# Nanobody substitutions at the surface of Peptidase E

Target, bacterial Peptidase E: MDRQIIAIGGGGFGRHPGTGIIEKYILQQSDKEKPNICFIPTATGDSDSYIVSYYTTLNKLNCKPTHLDFFKRTTDLEKLIKEQDVIFVGGGNTKSMLSVWKEWGLDTILKKAYMEGTIMSGVSAGAICWFEKGVTDSWVDKLNVMECLNFTRGNCCPHYDEEAERKPSLLKFINENLLSDCYAIDGGCAVHIKNDELYKAISFKNGKNTYLVRKENGKVNEVPLPRINIS

Starting nanobody, numbered sequentially along its chain: QWQLVESGGGLVQAGGSLRLSCTASGFTGPIAAMGWYRQTAGNEREWVALIFGSGRRLYADSVKGRFTISRDNAKNTVYLQMNSLKPEDTAVYYCTAVALERSGLHRLYWGQGTPVTVSS

A model of the two together, with the target as the first chain:
């Protein structure tokens, strides 16, 4: 089974583009005709409005949408996750989310599902969480580098064009060797990782890109990845 | 077996009012939210309103100030009071519930739908 991660820089249900175009791409990567997809909104504390947006968008698509709520009664997490074809992780506070997941053992359960071919996906917090490290503003009201779950090689910076401090902070972190090679993902874009390799860079919004940012010969370079446009 | 039984639809003149109701029964797990989506002719279903177990009420922008959702916990019933109705409110209104499945995940459940026609 292929191991797959689809990491989105920004957008999706509840945001622009919020038309379902991003979610349709994710669902199409499953070999199931009508995939089971589970939304994990932990990063917002299971926000009600985010859950409404999820169902509003996903019920228009050919899938069986559910969500996992940690702030109500929860049962056998391993069985729940094993039954899913696609996991979608929402944006919000990455540090809070990973703390809750660790306490419940969800991080280990998701790793097993990923290794067995369950498609991992997400936006912002849900994009970076799959990588070695991510760029986040989860604490102290500034951008920081955070250790993440290390399902796949490399590092991730979402919202690259959406917040003025993202690009200069990323370049600084790499120059200072706090991060190595990093996917910098504009809003409305995604990287699709398959078996630890970049499979596709996708742009769902005109004029937006994903970059590979890394240090070569002492110099930080930002190189746009060849992209597929879907709009 | 779970059921969402809707009532209260019909034909009404623009500017008029209708009250929809929906009674939930037979769910194996707790219901986290109840409310309505609607489907206008030739379009996809769109969210209208939900009321959560906390009492928090959420409305689509198109209906804010005109529609009010409420819950009678004793009857496991939710109501949608639709005031100042417009022809563009003409739709099939589907009662929905966000409920915990036996599997341990929450899912959105759908009633059969009740037609509302607002004549100009």
């Amino acid at each position: 089974m292929d191991r797959q991660i689809i990491a989105i820089g920004g957008g999706g249900f509840g945001r622009h583009p919020g038309t379902g175009i991003i979610e349709k791409y994710i669902l199409q990567q499953s070999d199931k005709e009508k995939p089971n997809i589970c939304f994990i909104p932990t990063a917002t504390g299971d926000s009600d409005s985010y859950i409404v947006s999820y169902y509003t968008t996903l019920n228009k698509l050919n899938c069986k949408p559910t969500h996992l709520d940690f702030f109500k009664r929860t049962t056998d997490l391993e069985k729940l996750i094993k039954e899913q074809d696609v996991i979608f992780v929402g944006g919000g506070n990455t540090k809070s989310m990973l703390s809750v997941w660790k306490e419940w053992g969800l991080d280990t359960i998701l790793k097993k599902a990923y290794m067995e071919g369950t498609i991992m996906s997400g936006v912002s917090a849900g994009a970076i969480c799959w990588f070695e490290k991510g760029v986040t503003d989860s604490w102290v009201d500034k951008l920081n580098v955070m250790e993440c779950l290390n399902f796949t090689r490399g590092n991730c910076c979402p919202h690259y064009d959406e917040e003025a401090e993202r690009k200069p902070s990323l370049l600084k972190f790499i120059n200072e060797n706090l991060l190595s090679d990093c996917y910098a993902i504009d809003g409305g874009c995604a990287v699709h990782i398959k078996n630890d390799e970049l499979y596709k860079a996708i742009s769902f919004k005109n004029g937006k890109n994903t970059y590979l940012v890394r240090k070569e010969n002492g110099k930080v370079n930002e190189v746009p990845l060849p992209r597929i446009n879907i709009s | 077996q779970w059921q969402l039984v809707e009532s209260g639809g019909g034909l009404v003149q623009a500017g008029g009012s209708l009250r929809l109701s929906c009674t939930a029964s037979g769910f194996t797990g707790p219901i986290a939210a109840m409310g309505w989506y609607r489907q206008t002719a030739g379009n996809e279903r769109e969210w209208v309103a939900l009321i959560f177990g906390s009492g928090r009420r959420l409305y689509a922008d198109s209906v804010k100030g005109r529609f009010t959702i409420s819950r009678d916990n004793a009857k496991n019933t939710v109501y949608l009071q639709m005031n100042s109705l417009k022809p563009e409110d003409t739709a099939v209104y589907y009662c929905t519930a966000v409920a915990l499945e036996r599997s341990g995940l929450h899912r959105l459940y759908w009633g059969q739908g009740t037609p509302v026609t607002v004549s100009s």

All structures and binding outcomes here were computed from models of the complex, not measured.

## The CDR loops and the target's strand

Relative to the starting parent, F52K+S103Y+L105H was predicted to bind about the same. In CDR2, Lys52 made a salt bridge with target Asp48 but gave up the phenylalanine's contact with target Val52. In CDR3, Tyr103 lay against target Lys79, Leu80 and Glu83, while His105 lost the leucine's contact with target Leu68. Gains and losses may have cancelled, and the parent stayed.

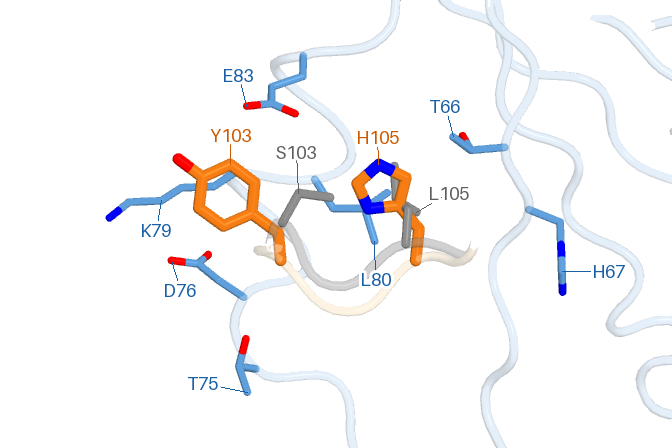
L105H+S103Y near target Thr66, Leu80 and Glu83, with old side chains gray, new ones orange and target residues blue. Only one of the repeated predictions is pictured each time, with dashes for its possible hydrogen bonds; the text follows the consensus of the predictions, so the two can differ.

Against the parent, the L50V+R107N mutant lost heavily on predicted affinity. Binder Leu50 had grazed target Val52, and binder Arg107 had rested against target Thr66. Both side chains became shorter, but the mutant could not be placed reliably, so the cause remained unclear.

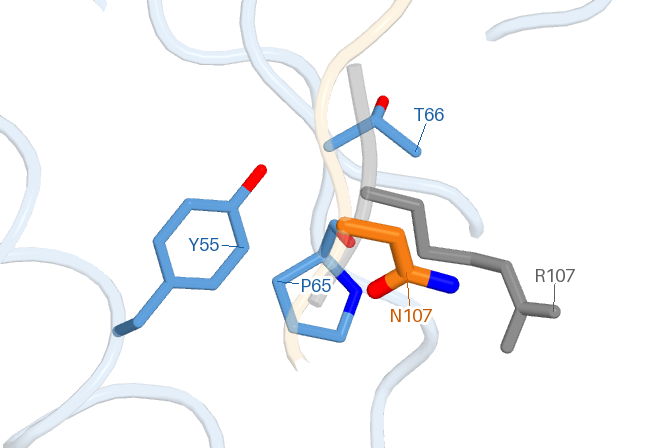
R107N near target Tyr55, Pro65 and Thr66.

When G104R was modeled, it appeared to leave binding essentially unaffected. Where glycine had made little contact, Arg104 in CDR3 lay along target Leu68, Asp69 and Phe70 and hydrogen-bonded to target Thr74. Binder Leu105 lost target Leu68, perhaps offsetting this, and glycine was retained.

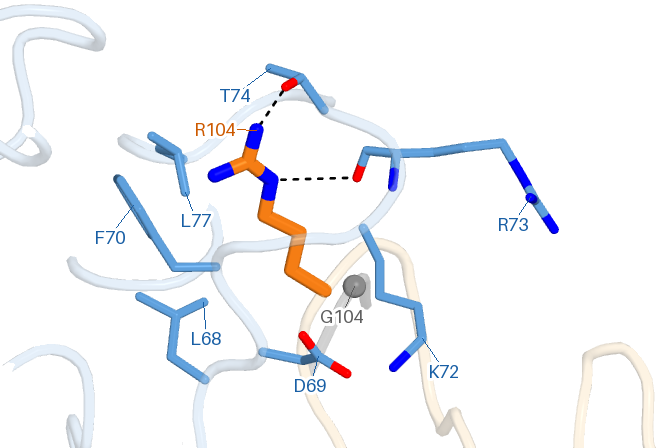
G104R among target Leu68, Asp69, Phe70 and Thr74.

With A32Y+F52K+H106D in place, predicted binding fell sharply, and no dependable complex emerged. Ala32 in CDR1 had touched target Lys72, while His106 in CDR3 had paired backbones with target strand residue His67. Tyrosine may have crowded the site, or aspartate repelled target Asp69, but neither was tested alone.

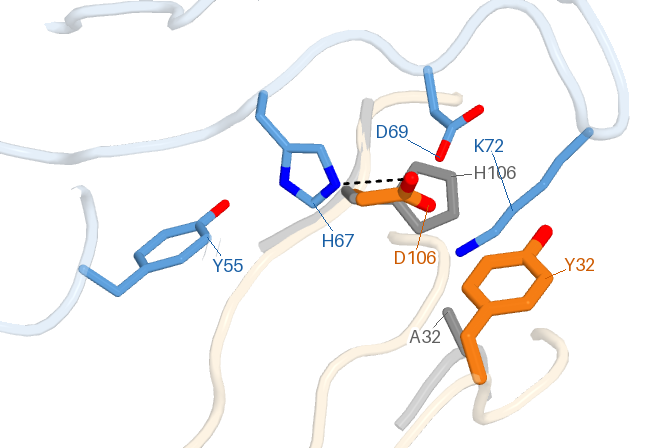
H106D+A32Y near target Tyr55, His67, Asp69 and Lys72.

## CDR3 and the target's Lys72–Thr75 loop

E101I versus the parent gave the predicted binding advantage to the mutant, which became the new parent. Both side chains only brushed target Thr66, but binder Arg102 gained a salt bridge with target Glu83, and binder Ser103 and Gly104 gained hydrogen bonds to target Thr75 and Asp69, respectively. Removing the charge probably let CDR3 settle differently, although binder Leu105 and Arg107 lost some packing.

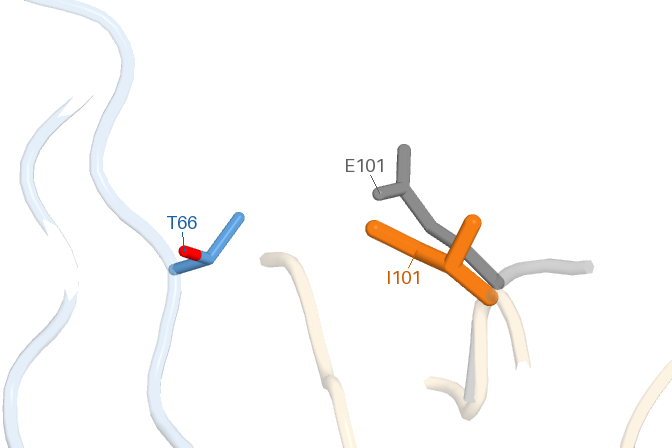
E101I beside target Thr66.

Per the model, G53D+S103G probably boosted affinity, and both substitutions were carried forward. Asp53 gave CDR2 a salt bridge with target Lys72, where glycine had held no steady contact. Binder Ser103 had hydrogen-bonded to target Thr75, whereas Gly103 only skimmed that loop. Charge pairing, backbone freedom or both could have helped.

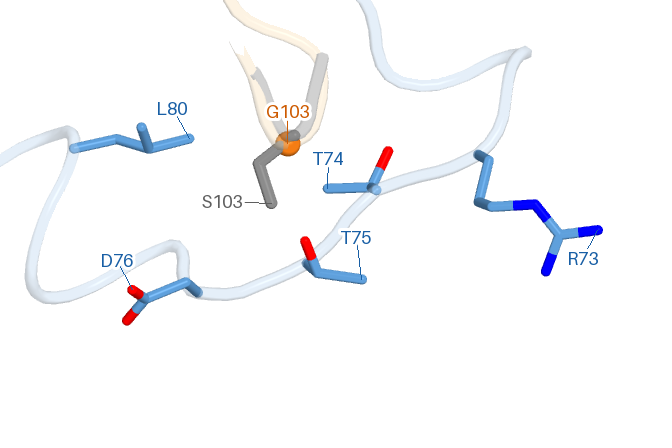
S103G near target Arg73, Thr74, Thr75 and Leu80.

## The target's Asp48–Lys60 stretch and neighboring strand

Compared with this parent, F52Y+R56G+L108K was expected to bind far worse. In the parent, Phe52 had contacted target Asp48 and Val52, Arg56 had paired with target Asp48, and Leu108 had leaned on target Tyr55. The mutant's placement was uncertain, but removing a salt bridge and putting a charge into a hydrophobic contact were plausible costs.

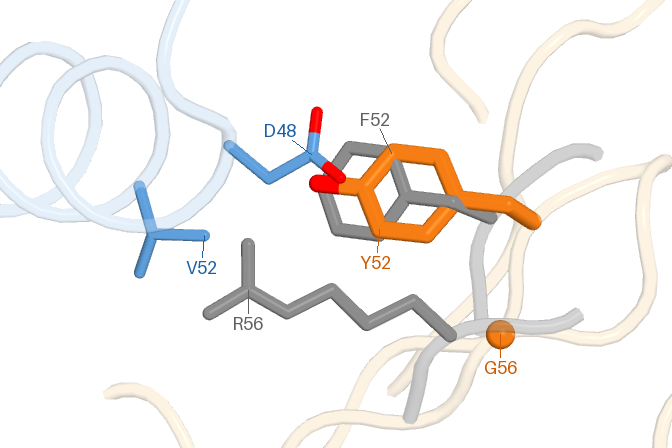
F52Y+R56G near target Asp48 and Val52.

The V98S+G103I+H106Q mutant lost to the parent by a wide margin on computed affinity. In CDR3, Ser98 remained marginal, Ile103 met target Arg73 and Thr75, and Gln106 kept the histidine's backbone hydrogen bonds. CDR2, however, lost the Asp53 salt bridge and packing from Phe52 and Leu58 against target Val52 and Ser49, suggesting that the whole binder had shifted.

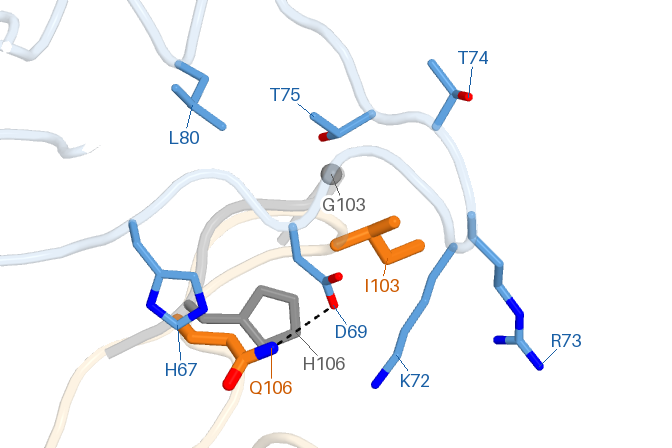
H106Q+G103I near target His67, Asp69, Arg73 and Thr75.

Modeled next, L58T+L105T+R107V appeared to impair binding severely and gave no trustworthy complex. Binder Leu58 had covered target Asp48 and Ser49, binder Leu105 had spanned target Thr66 and Leu80, and binder Arg107 had been peripheral. Shorter, more polar threonines may have failed to fill the leucines' places.

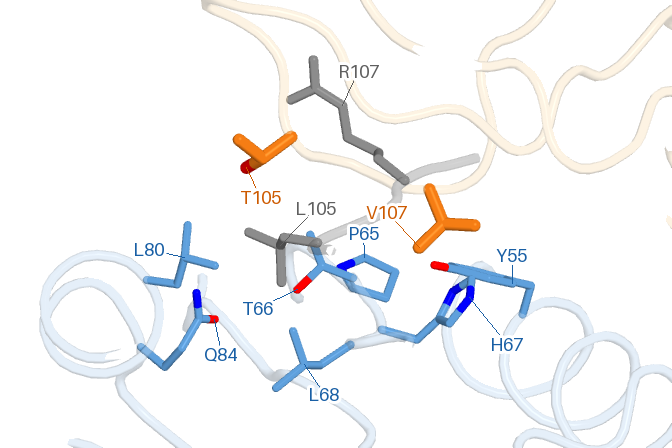
L105T+R107V, overlaid on the parent's pose, near target Tyr55, Thr66 and Leu80.

With F52R in place, predicted binding fell. Binder Arg52 formed a salt bridge with target Asp48, but lost the ring's contact with target Val52 and brought positive charge near target Lys72. Hydrophobic packing seemed worth more than the ion pair, and the earlier tie involving F52K may have reflected compensation by its companion substitutions.

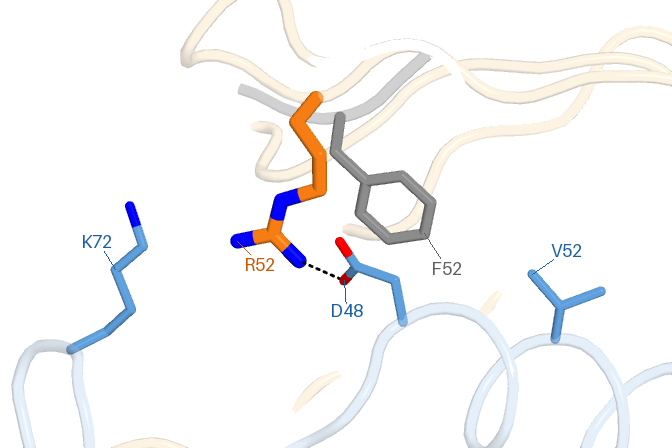
F52R among target Asp48, Val52 and Lys72.

## CDR3 around target Thr75 and Leu80

G103W versus the parent gave a large predicted binding advantage to the parent. The indole pressed against target Arg73, Thr74 and Thr75, which glycine had only skimmed, so lost contacts did not explain the result. This parent's CDR3 may have needed a conformation suited to glycine, whereas tyrosine had been tolerated in a different sequence background.

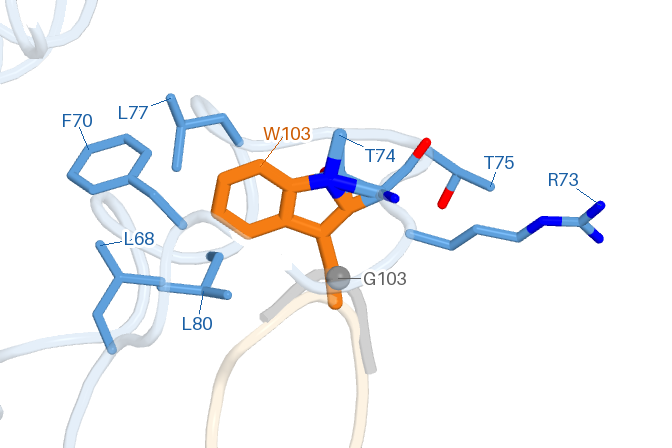
G103W near target Arg73, Thr74, Thr75 and Leu80.

According to the model, D53S+G103E+L105T probably lowered affinity greatly. It removed the acid paired with target Lys72, the glycine beside the target's loop and the leucine touching target Thr66 and Leu80. No reliable binding arrangement emerged, and the individual effects could not be separated.

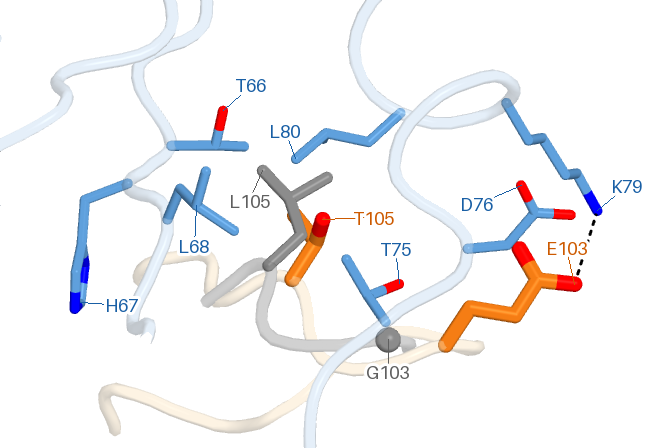
G103E+L105T near target Thr66, Thr75, Asp76 and Leu80.

Relative to the parent, I101L+R102N+G103D was predicted to bind worse. Binder Leu101 stayed peripheral and binder Asp103 hydrogen-bonded to target Thr75, but Asn102 surrendered the arginine's packing against target Leu80 and salt bridge with target Glu83. Binder Arg56 also parted from target Asp48. The lost ion pairs may have outweighed the hydrogen bond.

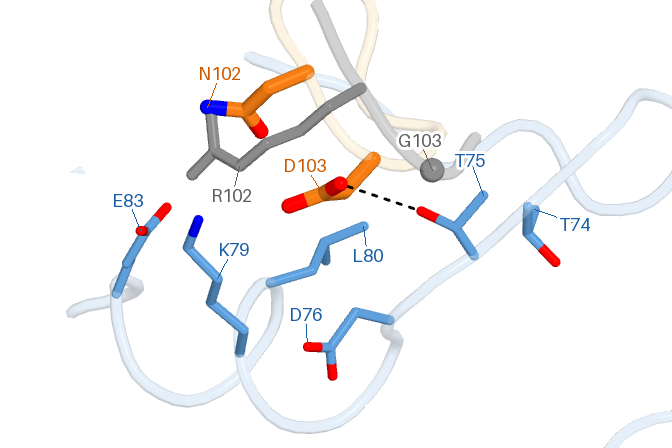
G103D+R102N near target Thr75, Leu80 and Glu83.

Against the parent, A32N+R102K+G103F lost badly on modeled affinity. Binder Asn32 hydrogen-bonded to target Lys72, Lys102 preserved the arginine's packing and salt bridge, and Phe103 spread over target Thr74, Thr75, Asp76 and Leu80. These contacts did not explain the decline, though it echoed G103W.

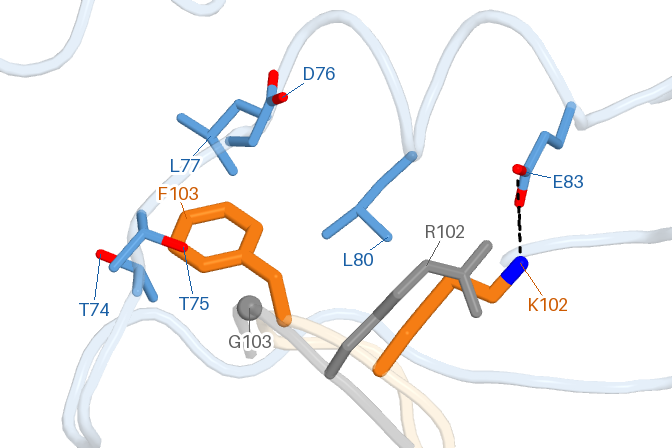
G103F+R102K near target Thr75, Asp76, Leu80 and Glu83.

## The surface around target Val52, Tyr55 and Lys72

When A32L+V98I+R107Q was modeled, it appeared to enhance binding, and it became the parent. Binder Val98 had only grazed target His67, whereas the larger Ile98 reached target Tyr55. Framework Trp47 also regained target Thr56, while binder Leu32 and Gln107 remained in light contact. Better hydrophobic fit was a plausible reason, but no substitution was isolated.

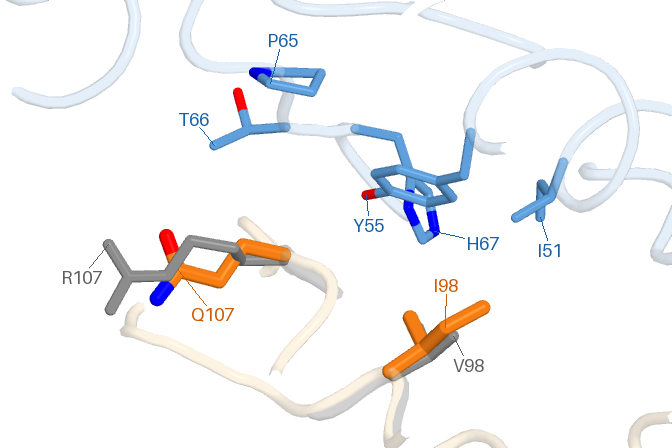
R107Q+V98I near target Tyr55, Pro65, Thr66 and His67.

With F52M+D53N in place, computed binding dropped. Binder Met52 kept target Asp48 but lost target Val52, and neutral Asn53 could not sustain the salt bridge with target Lys72. A backbone hydrogen bond between binder Gly103 and target Thr75 also disappeared. Any of these losses could have contributed.

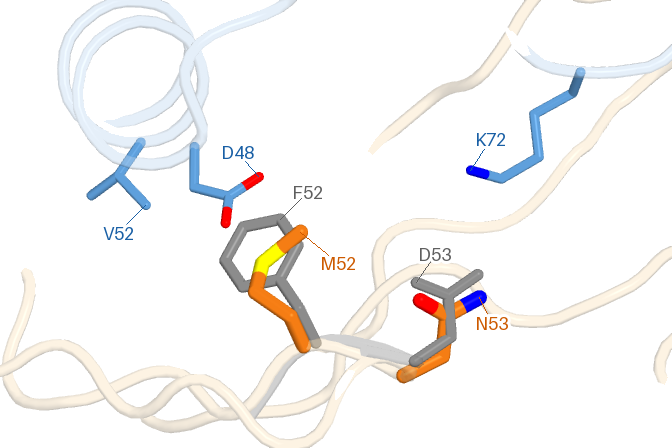
F52M+D53N near target Asp48, Val52 and Lys72.

Between L32Q+F52M and the parent, predicted binding favored the parent. Gln32 in CDR1 added hydrogen bonds to target His67 and Asp69, and framework Glu44 formed a salt bridge with target Lys60. However, binder Met52 and Leu50 both lost target Val52, and binder Leu58 lost target Ser49. The polar gains apparently could not repay the looser CDR2 packing.

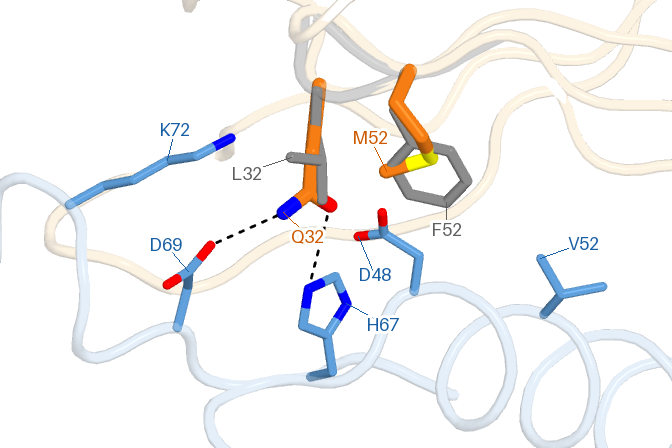
L32Q+F52M near target Val52, His67 and Asp69.

## The whole interface

The best design carried A32L+G53D+V98I+E101I+S103G+R107Q. It had a confidently modeled interface and was predicted to bind far better than the start.

Its sequence: QWQLVESGGGLVQAGGSLRLSCTASGFTGPILAMGWYRQTAGNEREWVALIFDSGRRLYADSVKGRFTISRDNAKNTVYLQMNSLKPEDTAVYYCTAIALIRGGLHQLYWGQGTPVTVSS

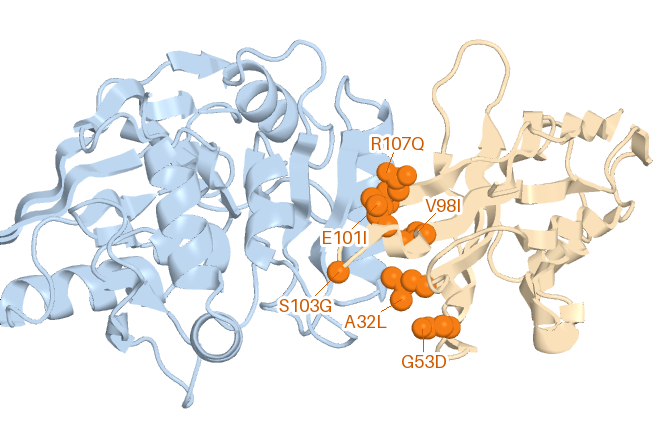
The final complex, with the target pale blue, the binder pale orange and side chains differing from the start as orange spheres.

Along the target's helical Asp48–Lys60 stretch, the predictions favored hydrophobic binder residues: Trp47, Leu50 and Phe52 around target Val52, Leu58 at target Asp48 and Ser49, and Ile98 and Leu108 at target Tyr55. Framework Tyr37, Glu44 and Trp110 also made contacts but, like Trp47, were never varied. The preferred charges paired binder Asp53, Arg56 and Arg102 with target Lys72, Asp48 and Glu83, respectively.

In CDR3, the predictions favored isoleucine over glutamate at 101 and retained Leu105 against target Thr66 and Leu80. Binder Gly103, Gly104 and His106 paired their backbones with target Thr75, Asp69 and His67.

The models argued against replacing binder Phe52, removing the salt bridges or enlarging Gly103 once it was in place, though much of that evidence came from combined substitutions. Added contacts alone were a poor guide: the favored designs kept CDR2 and CDR3 seated together.